# Redesigning a minibinder against a polyhydroxyalkanoic acid system protein

The target was a polyhydroxyalkanoic acid system protein from Methylobacterium, or possibly one domain of it.

Target sequence: MAKQIVITVPHSLATEEVRRRLDRHTDWAKRRLEKDNIKIAIEDWHGNARGFAARALGQNVSGSLDIGEDALRLTAALPLTLGLFSPVLEAAARHYAAELLA

Starting binder sequence: EKKYKFDGKEYSEKELIKLIAAGLSSDDEEKKEKAVEMFRKLAKKKSPKSHILQLKIMKEFFKKNKMPGLYEIAKEEYEKYIKKLEKEENQ

Folding the sequences together gives this model.
């Protein structure tokens, strides 16, 4: 059974600035995840939303990233074993978002 | 030495860490599902000892799967939570 997580990270930037920072750091993020043996494919923007698909531990993860006026929202469907570690994955997402939006 | 019981079997701490970490990493779905069940049972107990054991399992798991960045984040998060639990027990 897949587990869905939703992570909301506050920001006080214009949505266009958040998008620019995300675009600037896409290659950095991919490289960081590759060090943990996670491959990620990031889709094009549709408005202020974009999808992603990742491969980790031989398993597929899909999700989306949505830029709101006051917060960045990450939604992901996790397979069984990755869902077990959702607190760690949430902490990782918050850590990287905080670095990006600082 | 403390023993842990699951489905009528006893395990030492070292045996449990290896068994769960190996099961979570296994291509065998039955072993994986059993390891998930065992880990979830440990996670239900909110004590410093239980969370220290969870972190030891995660250390072995992330090492096997070459995920050092995830382990460092897990260590930071779990150590903060363990300190909170220790303060609550000692008050």
């Amino acid at each position: 059974m897949a587990k869905q997580i939703v992570i909301t990270v506050p920001h006080s930037l214009a949505t266009e600035e958040v998008r620019r920072r995300l675009d600037r750091h896409t290659d950095w993020a991919k490289r960081r995840l590759e060090k943990d043996n996670i491959k990620i494919a990031i889709e094009d923007w549709h408005g202020n939303a974009r999808g992603f698909a990742a491969r980790a531990l031989g398993q597929n993860v899909s999700g989306s990233l949505d830029i709101g006026e006051d917060a960045l929202r990450l939604t992901a469907a996790l397979p069984l074993t990755l869902g077990l570690f959702s607190p760690v994955l949430e902490a990782a997402a918050r850590h990287y978002a905080a670095e990006l939006l600082a | 030495e403390k023993k842990y019981k699951f489905d009528g079997k006893e395990y030492s701490e070292k045996e449990l860490i290896k068994l769960i970490a190996a099961g979570l990493s296994s291509d065998d779905e039955e072993k994986k599902e059993k390891a998930v069940e065992m880990f979830r049972k440990l996670a239900k107990k909110k004590s410093p000892k239980s969370h220290i054991l969870q972190l030891k399992i995660m250390k072995e798991f992330f090492k096997k799967n070459k995920m050092p960045g995830l382990y460092e984040i897990a260590k930071e998060e779990y150590e903060k939570y363990i300190k909170k639990l220790e303060k609550e027990e000692n008050q």

Every structure and outcome here reflects a computer's prediction of the interface, not a laboratory measurement.

## 1. Binder positions 73 and 74

The starting binder served as the working design, the basis for comparison. This mutant changed isoleucine 73 to glutamine and alanine 74 to isoleucine, both in helix 4. Ile73 had rested against the target's Val88, Ala91 and Ala92, and Ala74 against Val88.

What happened to predicted binding was that it went down, so neither replacement was kept. Ile74 still met Val88, but Gln73 retained only Ala92, and the binder's Leu70 lost the target's Leu89. A polar amide beside a bulkier neighbor may have fitted this nonpolar surface poorly.

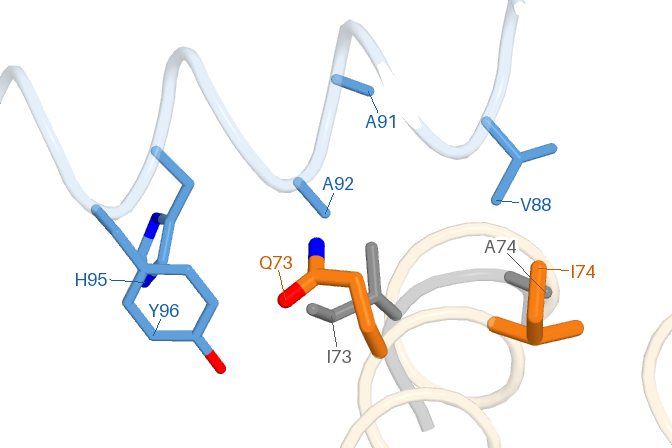
Isoleucine 73 to glutamine and alanine 74 to isoleucine, with old side chains gray, new ones orange and target residues, including Val88, Ala91 and Ala92, blue. Each close-up shows one of several predicted models, with close polar atoms joined by dashes; the text follows the consensus of the predictions, so the two can differ.

## 2. Binder positions 61 and 62

In helix 3, the replacements were phenylalanine 61 to leucine and phenylalanine 62 to tryptophan. Both rings had touched the target's Phe85, and Phe61 also reached its Leu57.

What the pair did, basically, was reduce predicted binding sharply, and it was dropped. Leu61 kept both partners, while Trp62 traded Phe85 for Val88. The binder's Val36 and Tyr78 gained contacts with the target's Thr81 and Val88, respectively, but these apparently could not offset the disturbed packing around Phe85.

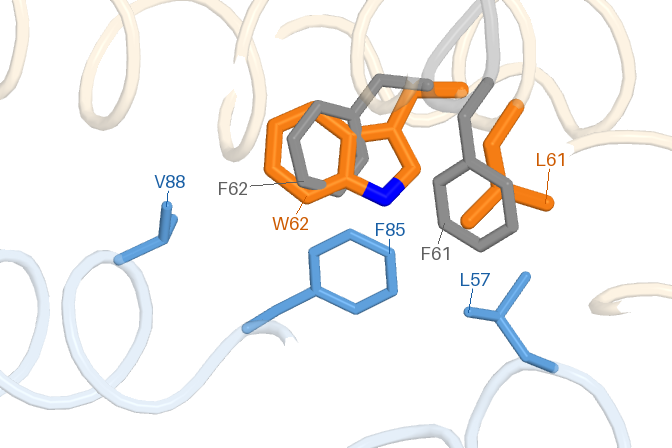
Phenylalanine 61 to leucine and phenylalanine 62 to tryptophan, near target Leu57, Phe85 and Val88.

## 3. Binder positions 61 and 73

This mutant combined phenylalanine 61 to methionine with isoleucine 73 to phenylalanine. Phe61 had lain against the target's Leu57 and Phe85, and Ile73 against Val88, Ala91 and Ala92.

Under these replacements, predicted affinity held about steady, and the working design stayed unchanged. Flexible, nonpolar Met61 preserved both contacts. Phe73 kept Ala92 and exchanged Val88 and Ala91 for the target's His95 and Tyr96, perhaps a roughly even trade.

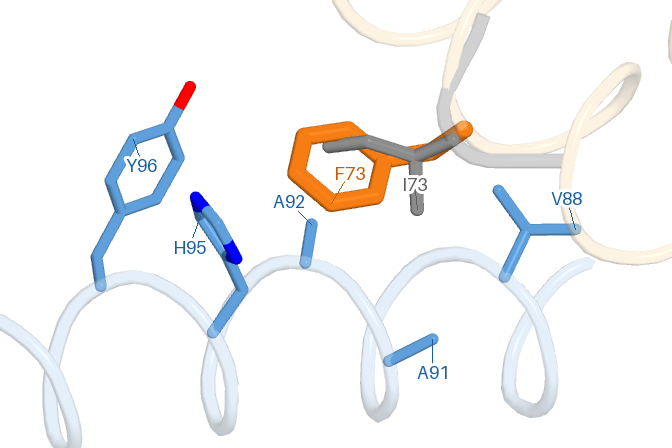
Isoleucine 73 to phenylalanine, near target Val88, Ala91, Ala92, His95 and Tyr96.

## 4. Binder positions 39 and 58

Here the replacements were phenylalanine 39 to leucine in helix 2 and methionine 58 to asparagine in helix 3. Phe39 had contacted the target's Leu84 and Phe85, and Met58 its Phe85.

The pair was predicted to favor complex formation, and this mutant became the working design. Leu39 touched only Leu84, while Asn58 met Phe85 and Val88. The binder's His51 and Gln54 now reached the target's Pro87, and Gln54 hydrogen-bonded to the backbone of Leu84. The binder's Val36 lost the target's Leu80, and its Lys66 lost a backbone hydrogen bond to Asn37. The smaller side chains may together have let helix 3 settle closer to the target.

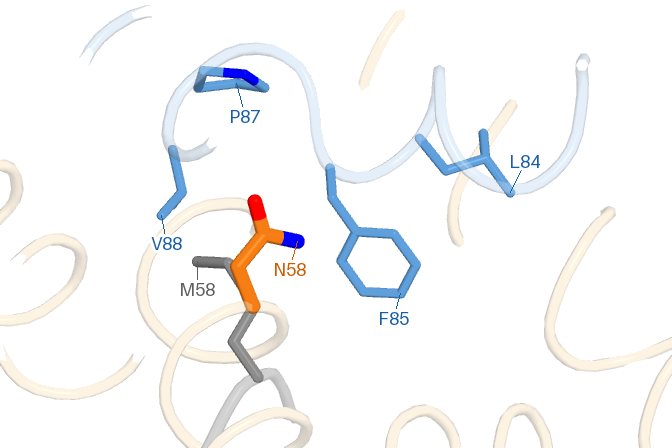
Methionine 58 to asparagine, near target Leu84, Phe85, Pro87 and Val88.

## 5. Binder positions 40 and 71

This mutant changed arginine 40 to threonine in helix 2 and tyrosine 71 to phenylalanine in helix 4. In the working design, Arg40 only grazed the target's Leu84, and Tyr71 had no consistent partner on the target.

What happened to predicted binding was that it went up, and both replacements joined the working design. Thr40 still just brushed Leu84, and Phe71 made no lasting target contact, so the contacts did not explain the gain.

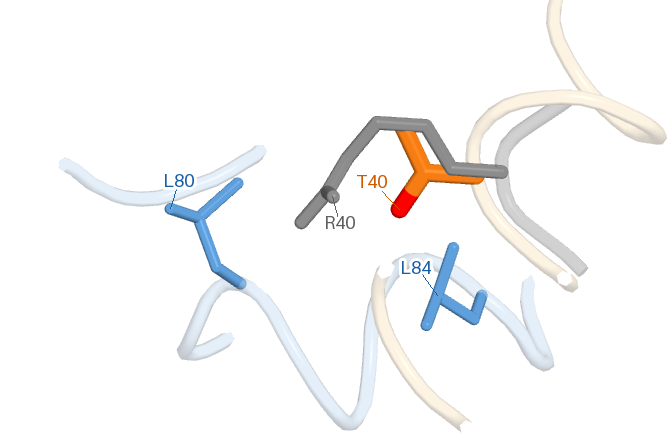
Arginine 40 to threonine, near target Leu80 and Leu84.

## 6. Binder positions 36 and 69

The replacements were valine 36 to serine in helix 2 and glycine 69 to isoleucine in helix 4. Val36 had leaned on the target's Leu84, and Gly69 had formed a backbone hydrogen bond with the target's Asp36.

What these did, basically, was reduce predicted binding, and they were set aside. Ile69 kept the hydrogen bond and added packing against the target's Arg32, Lys35 and Asp36, but Ser36 hardly reached Leu84. Nonpolar contact with charged residues was perhaps poor compensation for uncovering a leucine.

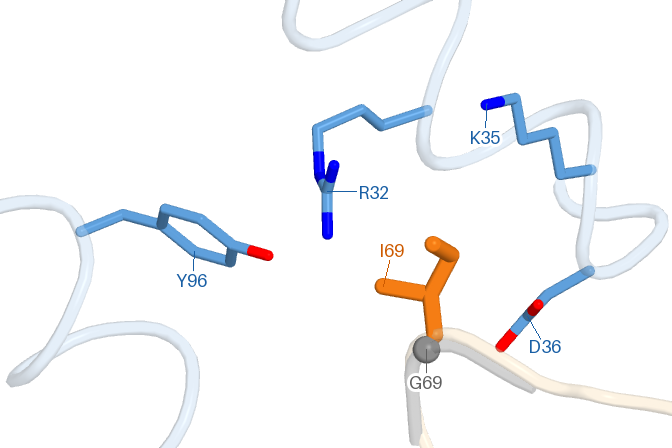
Glycine 69 to isoleucine, near target Arg32, Lys35 and Asp36.

## 7. Binder positions 62 and 65

In helix 3, this mutant changed phenylalanine 62 to tyrosine and asparagine 65 to aspartate. Phe62 had nestled against the target's Phe85 and Val88, and Asn65 against its Leu57.

Under these replacements, predicted affinity fell steeply, and neither was kept. No reliable bound arrangement emerged. Placing a hydroxyl and a negative charge beside nonpolar residues may have cost both groups their water without offering new partners.

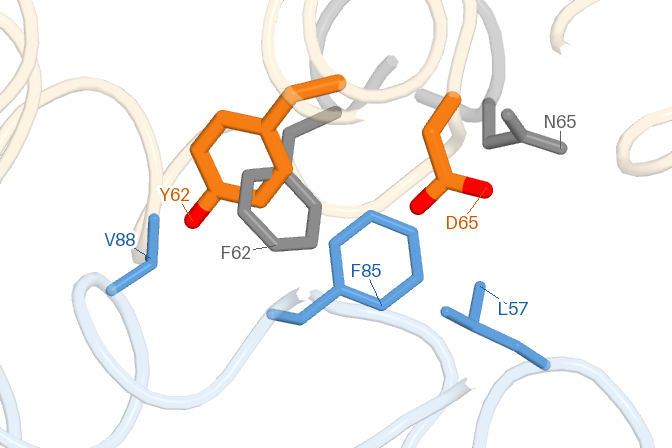
Phenylalanine 62 to tyrosine and asparagine 65 to aspartate, near target Leu57, Phe85 and Val88.

## 8. Binder positions 70 and 73

Helix 4 received leucine 70 to tyrosine and isoleucine 73 to tryptophan. Leu70 had touched the target's Leu89 and made a backbone hydrogen bond with Asp36. In the working design, Ile73 met Val88, Ala91, Ala92 and His95.

The pair was predicted to strongly disfavor complex formation and was discarded. The binder could not be placed with confidence. Two large rings one helical turn apart may have crowded this face.

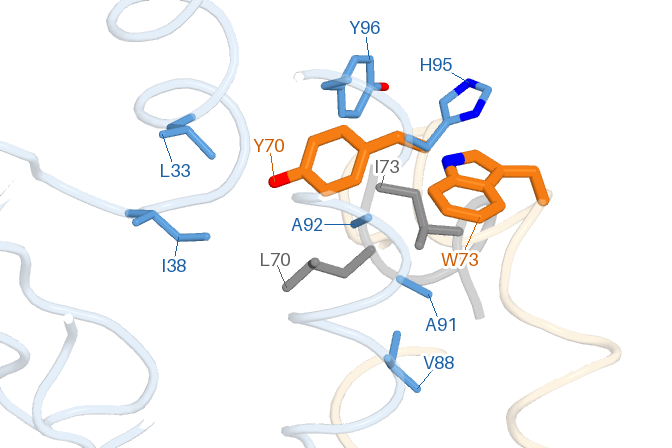
Leucine 70 to tyrosine and isoleucine 73 to tryptophan, near target Ile38, Val88, Ala92 and His95.

## 9. Binder positions 66 and 70

This mutant paired lysine 66 to valine, in the loop before helix 4, with leucine 70 to phenylalanine. Lys66 had skimmed the target's Lys35 and Asn37, while Leu70 engaged Asp36 and Leu89.

What happened to predicted binding was that it dropped a long way, leaving the working design in place. The mutant's position on the target was uncertain. Even a nonpolar ring may have been the wrong shape at 70, or branched valine may have strained the loop.

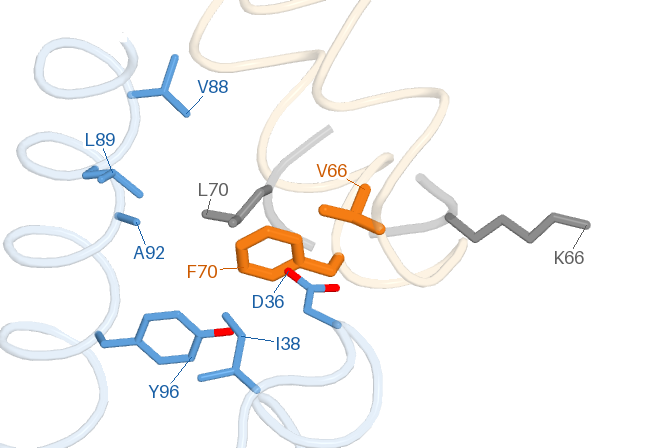
Lysine 66 to valine and leucine 70 to phenylalanine, overlaid on the working design's pose near target Asp36, Ile38 and Leu89.

## 10. Binder positions 61 and 74

The replacements were phenylalanine 61 to tyrosine and alanine 74 to methionine. Phe61 had bridged the target's Leu57 and Phe85, and Ala74 had faced Val88.

What they did, basically, was cut predicted binding severely, and both were dropped. No dependable complex was modelled. The hydroxyl may have been unwelcome between nonpolar residues, and methionine, like isoleucine earlier, may have been too large at 74.

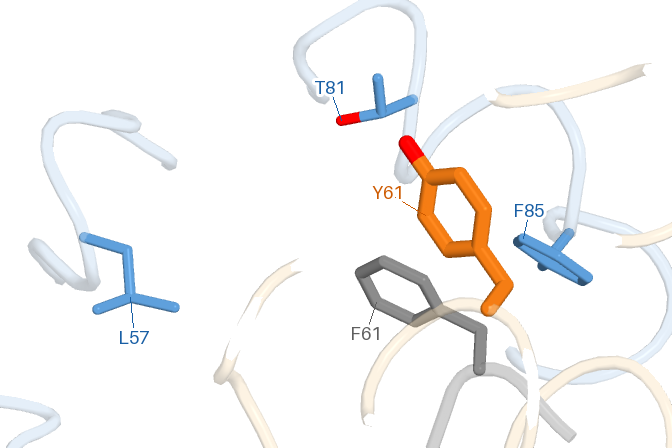
Phenylalanine 61 to tyrosine, near target Leu57, Thr81 and Phe85.

## 11. Binder positions 40 and 73

This mutant changed threonine 40 to leucine and isoleucine 73 to leucine. Thr40 had lightly touched the target's Leu84, and Ile73 had covered Val88, Ala91, Ala92 and His95.

Under these replacements, predicted affinity went far down, so neither was retained. Leu40 packed against the target's Leu80 and Leu84, while Leu73 met only Ala92 and Tyr96. The binder's Gln54 lost its hydrogen bond to Leu84 and its contact with Pro87, and Leu70 lost Leu89. Although both new residues were nonpolar, their shapes seemed to unseat contacts elsewhere.

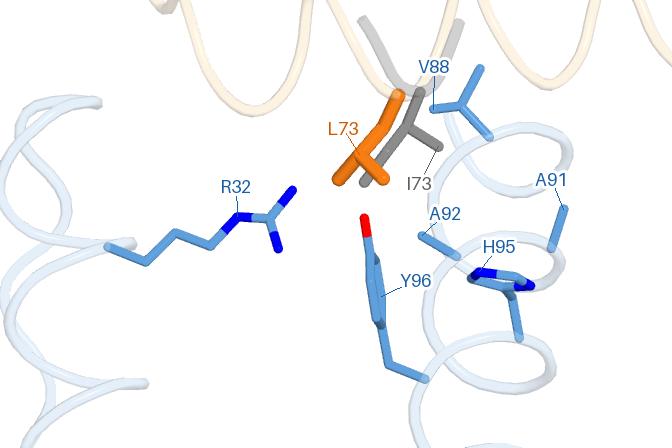
Isoleucine 73 to leucine, near target Val88, Ala91, Ala92, His95 and Tyr96.

## 12. Binder positions 68 and 77

Helix 4 took proline 68 to aspartate and glutamate 77 to arginine. Pro68 had sat against the target's Asp36, and Glu77 against its Ala91.

The pair was expected to weigh heavily against complex formation and was not kept. The bound geometry was unresolved. Asp68 may have repelled the target's Asp36, and Arg77 may have brought a positive charge too near the target's Arg94.

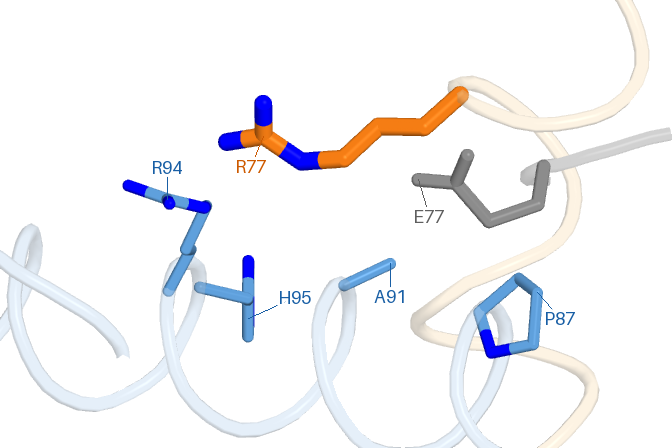
Glutamate 77 to arginine, near target Ala91, Arg94 and His95.

## 13. Binder positions 67 and 70

The replacements were methionine 67 to glutamate and leucine 70 to lysine. From the loop, Met67 had reached the target's Asp36, Ile38 and Leu57, while Leu70 met Asp36 and Leu89.

What happened to predicted binding was that it plunged, and the mutant was set aside. No trustworthy placement was found. Both replacements put charges where nonpolar side chains had met nonpolar partners, which was probably costly.

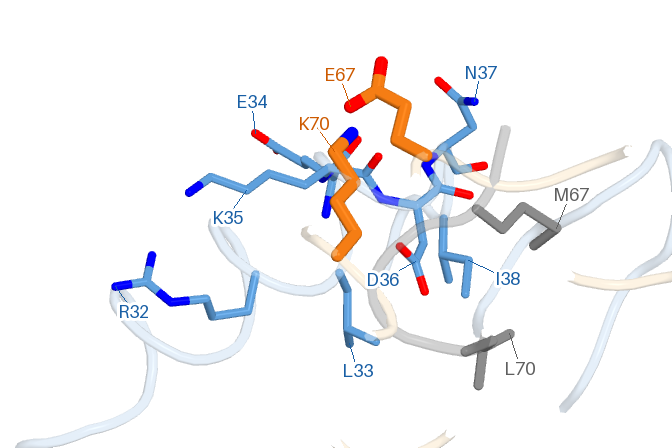
Methionine 67 to glutamate and leucine 70 to lysine, overlaid on the working design's pose near target Asp36, Asn37 and Ile38.

## 14. Binder positions 48 and 73

This mutant changed proline 48 to leucine in helix 3 and isoleucine 73 to threonine. Pro48 had no regular target contact, whereas Ile73 lay on the target's Val88, Ala91, Ala92 and His95.

What the pair did, basically, was lower predicted binding greatly, and it was discarded. The modelled complex was unreliable. Threonine kept isoleucine's branching but may have been too short and polar, and losing proline could have altered the start of helix 3.

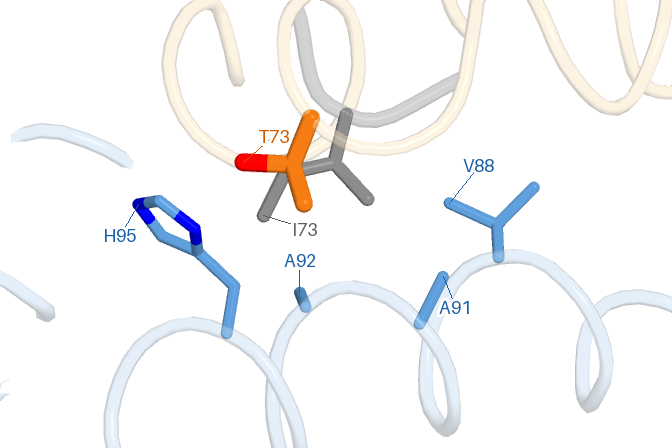
Isoleucine 73 to threonine, near target Val88, Ala91, Ala92 and His95.

## 15. Binder positions 55 and 66

The replacements were leucine 55 to arginine in helix 3 and lysine 66 to arginine in the loop. Leu55 had only brushed the target's Pro87 and Val88, and Lys66 its Lys35 and Asn37.

Under these replacements, predicted affinity declined sharply, and the working design stood. The binder shifted, and neither arginine held onto the target. Its Leu24, Val36 and His51 lost the target's Phe85, Leu84 and Pro87, respectively, while new contacts formed with the target's Leu57, Gln59 and Thr81. A charge at 55 may have disrupted nonpolar packing, though the contacts did not settle the cause.

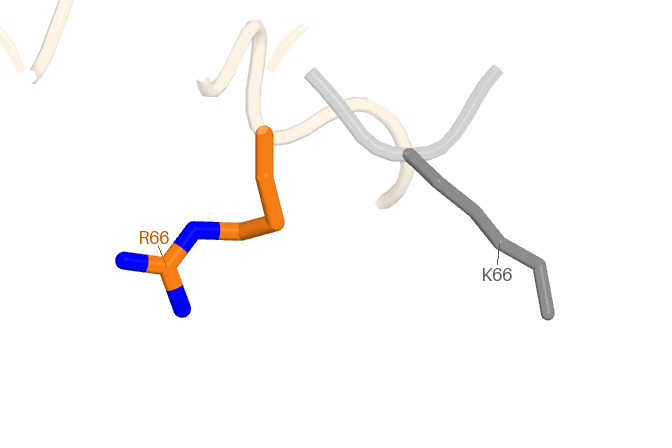
Lysine 66 to arginine, with the earlier binder overlaid on the new pose and no target residue near enough to draw.

## 16. Binder positions 67 and 77

This mutant combined methionine 67 to arginine with glutamate 77 to leucine. Met67 had contacted the target's Asp36, Ile38 and Leu57, and Glu77 its Ala91.

The pair was predicted to make complex formation much less favorable and was dropped. No clear binding arrangement appeared. With glutamate also tried at 67, this suggested that neither charge suited the space beside Ile38 and Leu57, although Leu77 could have contributed.

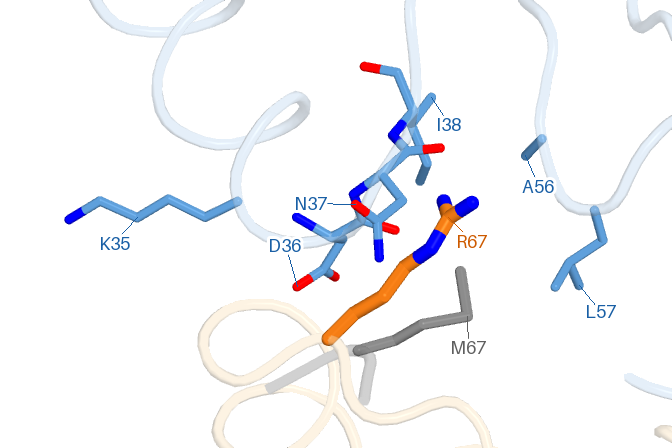
Methionine 67 to arginine, overlaid on the working design's pose near target Asp36, Ile38 and Leu57.

## 17. Binder positions 62 and 73

The replacements were phenylalanine 62 to valine and isoleucine 73 to methionine. Phe62 had covered the target's Phe85 and Val88, and Ile73 its Val88, Ala91, Ala92 and His95.

What happened to predicted binding was that it fell considerably, so neither was adopted. Where the binder sat remained in doubt. Valine may have left a gap beside Phe85, and methionine may have lacked isoleucine's compact fit.

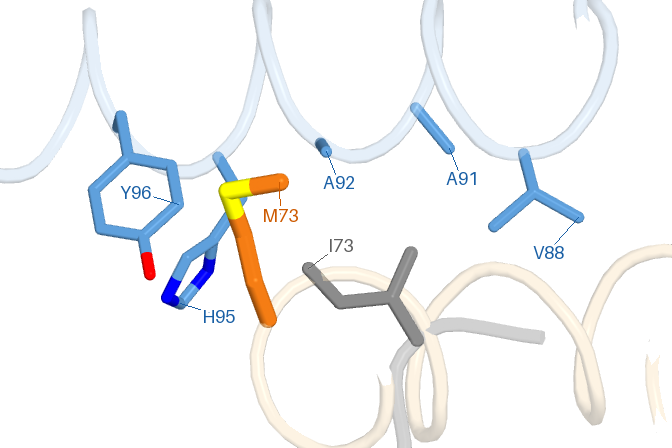
Isoleucine 73 to methionine, overlaid on the working design's pose near target Val88, Ala91, Ala92 and His95.

## 18. Binder positions 39 and 70

This mutant changed leucine 39 to glutamate and leucine 70 to tyrosine. Leu39 had rested on the target's Leu84, while Leu70 engaged Asp36 and Leu89.

What the pair did, basically, was weaken predicted binding drastically, and it was not kept. No convincing complex resulted. A charge beside Leu84 and a ring at 70 could each have upset nonpolar packing.

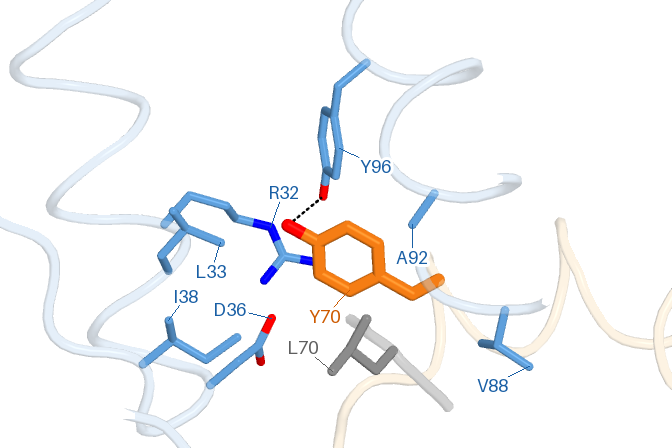
Leucine 70 to tyrosine, near target Asp36, Ile38, Val88 and Ala92.

## The resulting design

The best design was mutant 5, which carried phenylalanine 39 to leucine, arginine 40 to threonine, methionine 58 to asparagine and tyrosine 71 to phenylalanine. It was predicted to bind far better than the starting binder, with a confidently modelled interface.

Final binder sequence: EKKYKFDGKEYSEKELIKLIAAGLSSDDEEKKEKAVEMLTKLAKKKSPKSHILQLKINKEFFKKNKMPGLFEIAKEEYEKYIKKLEKEENQ

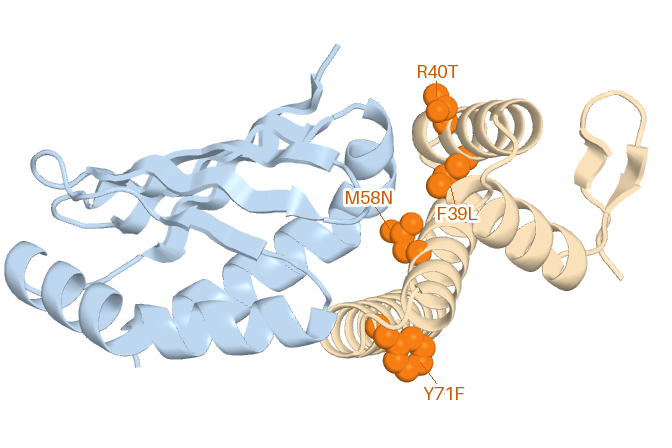
The whole final complex, with the target pale blue, the binder pale orange and side chains that differ from the start as orange spheres.

## What the predictions favored

Replacements always came in pairs, so preferences at single positions remained inferences.

Around the target's Leu57, Leu84, Phe85 and Val88, the predictions favored closely fitted nonpolar side chains: the binder's Leu24, Val36, Leu39, Phe61 and Phe62. Methionine appeared tolerable at 61, but every mutant that altered Phe62 fared much worse. Polar residues suited the target's backbone at Leu84, to which the binder's Gln54 and Asn58 both hydrogen-bonded in the final model, with His51 against the target's Pro87 nearby.

Near the target's Asp36, Ile38 and Leu89, the predictions favored the binder's Met67 and Leu70, with backbone hydrogen bonds from Gly69 and Leu70 to Asp36. Along the target's Val88 to His95, they favored isoleucine at binder position 73, with phenylalanine the only apparently tolerated alternative, and a small alanine at 74. The binder's Thr40 and Phe71 were favored together, for reasons the contacts did not reveal.

The predictions argued against charges at binder positions 39, 55, 65, 67 and 70, rings at 70, extra bulk at 74, and new contacts gained at the expense of packing on the target's Leu84, Phe85 or Leu89.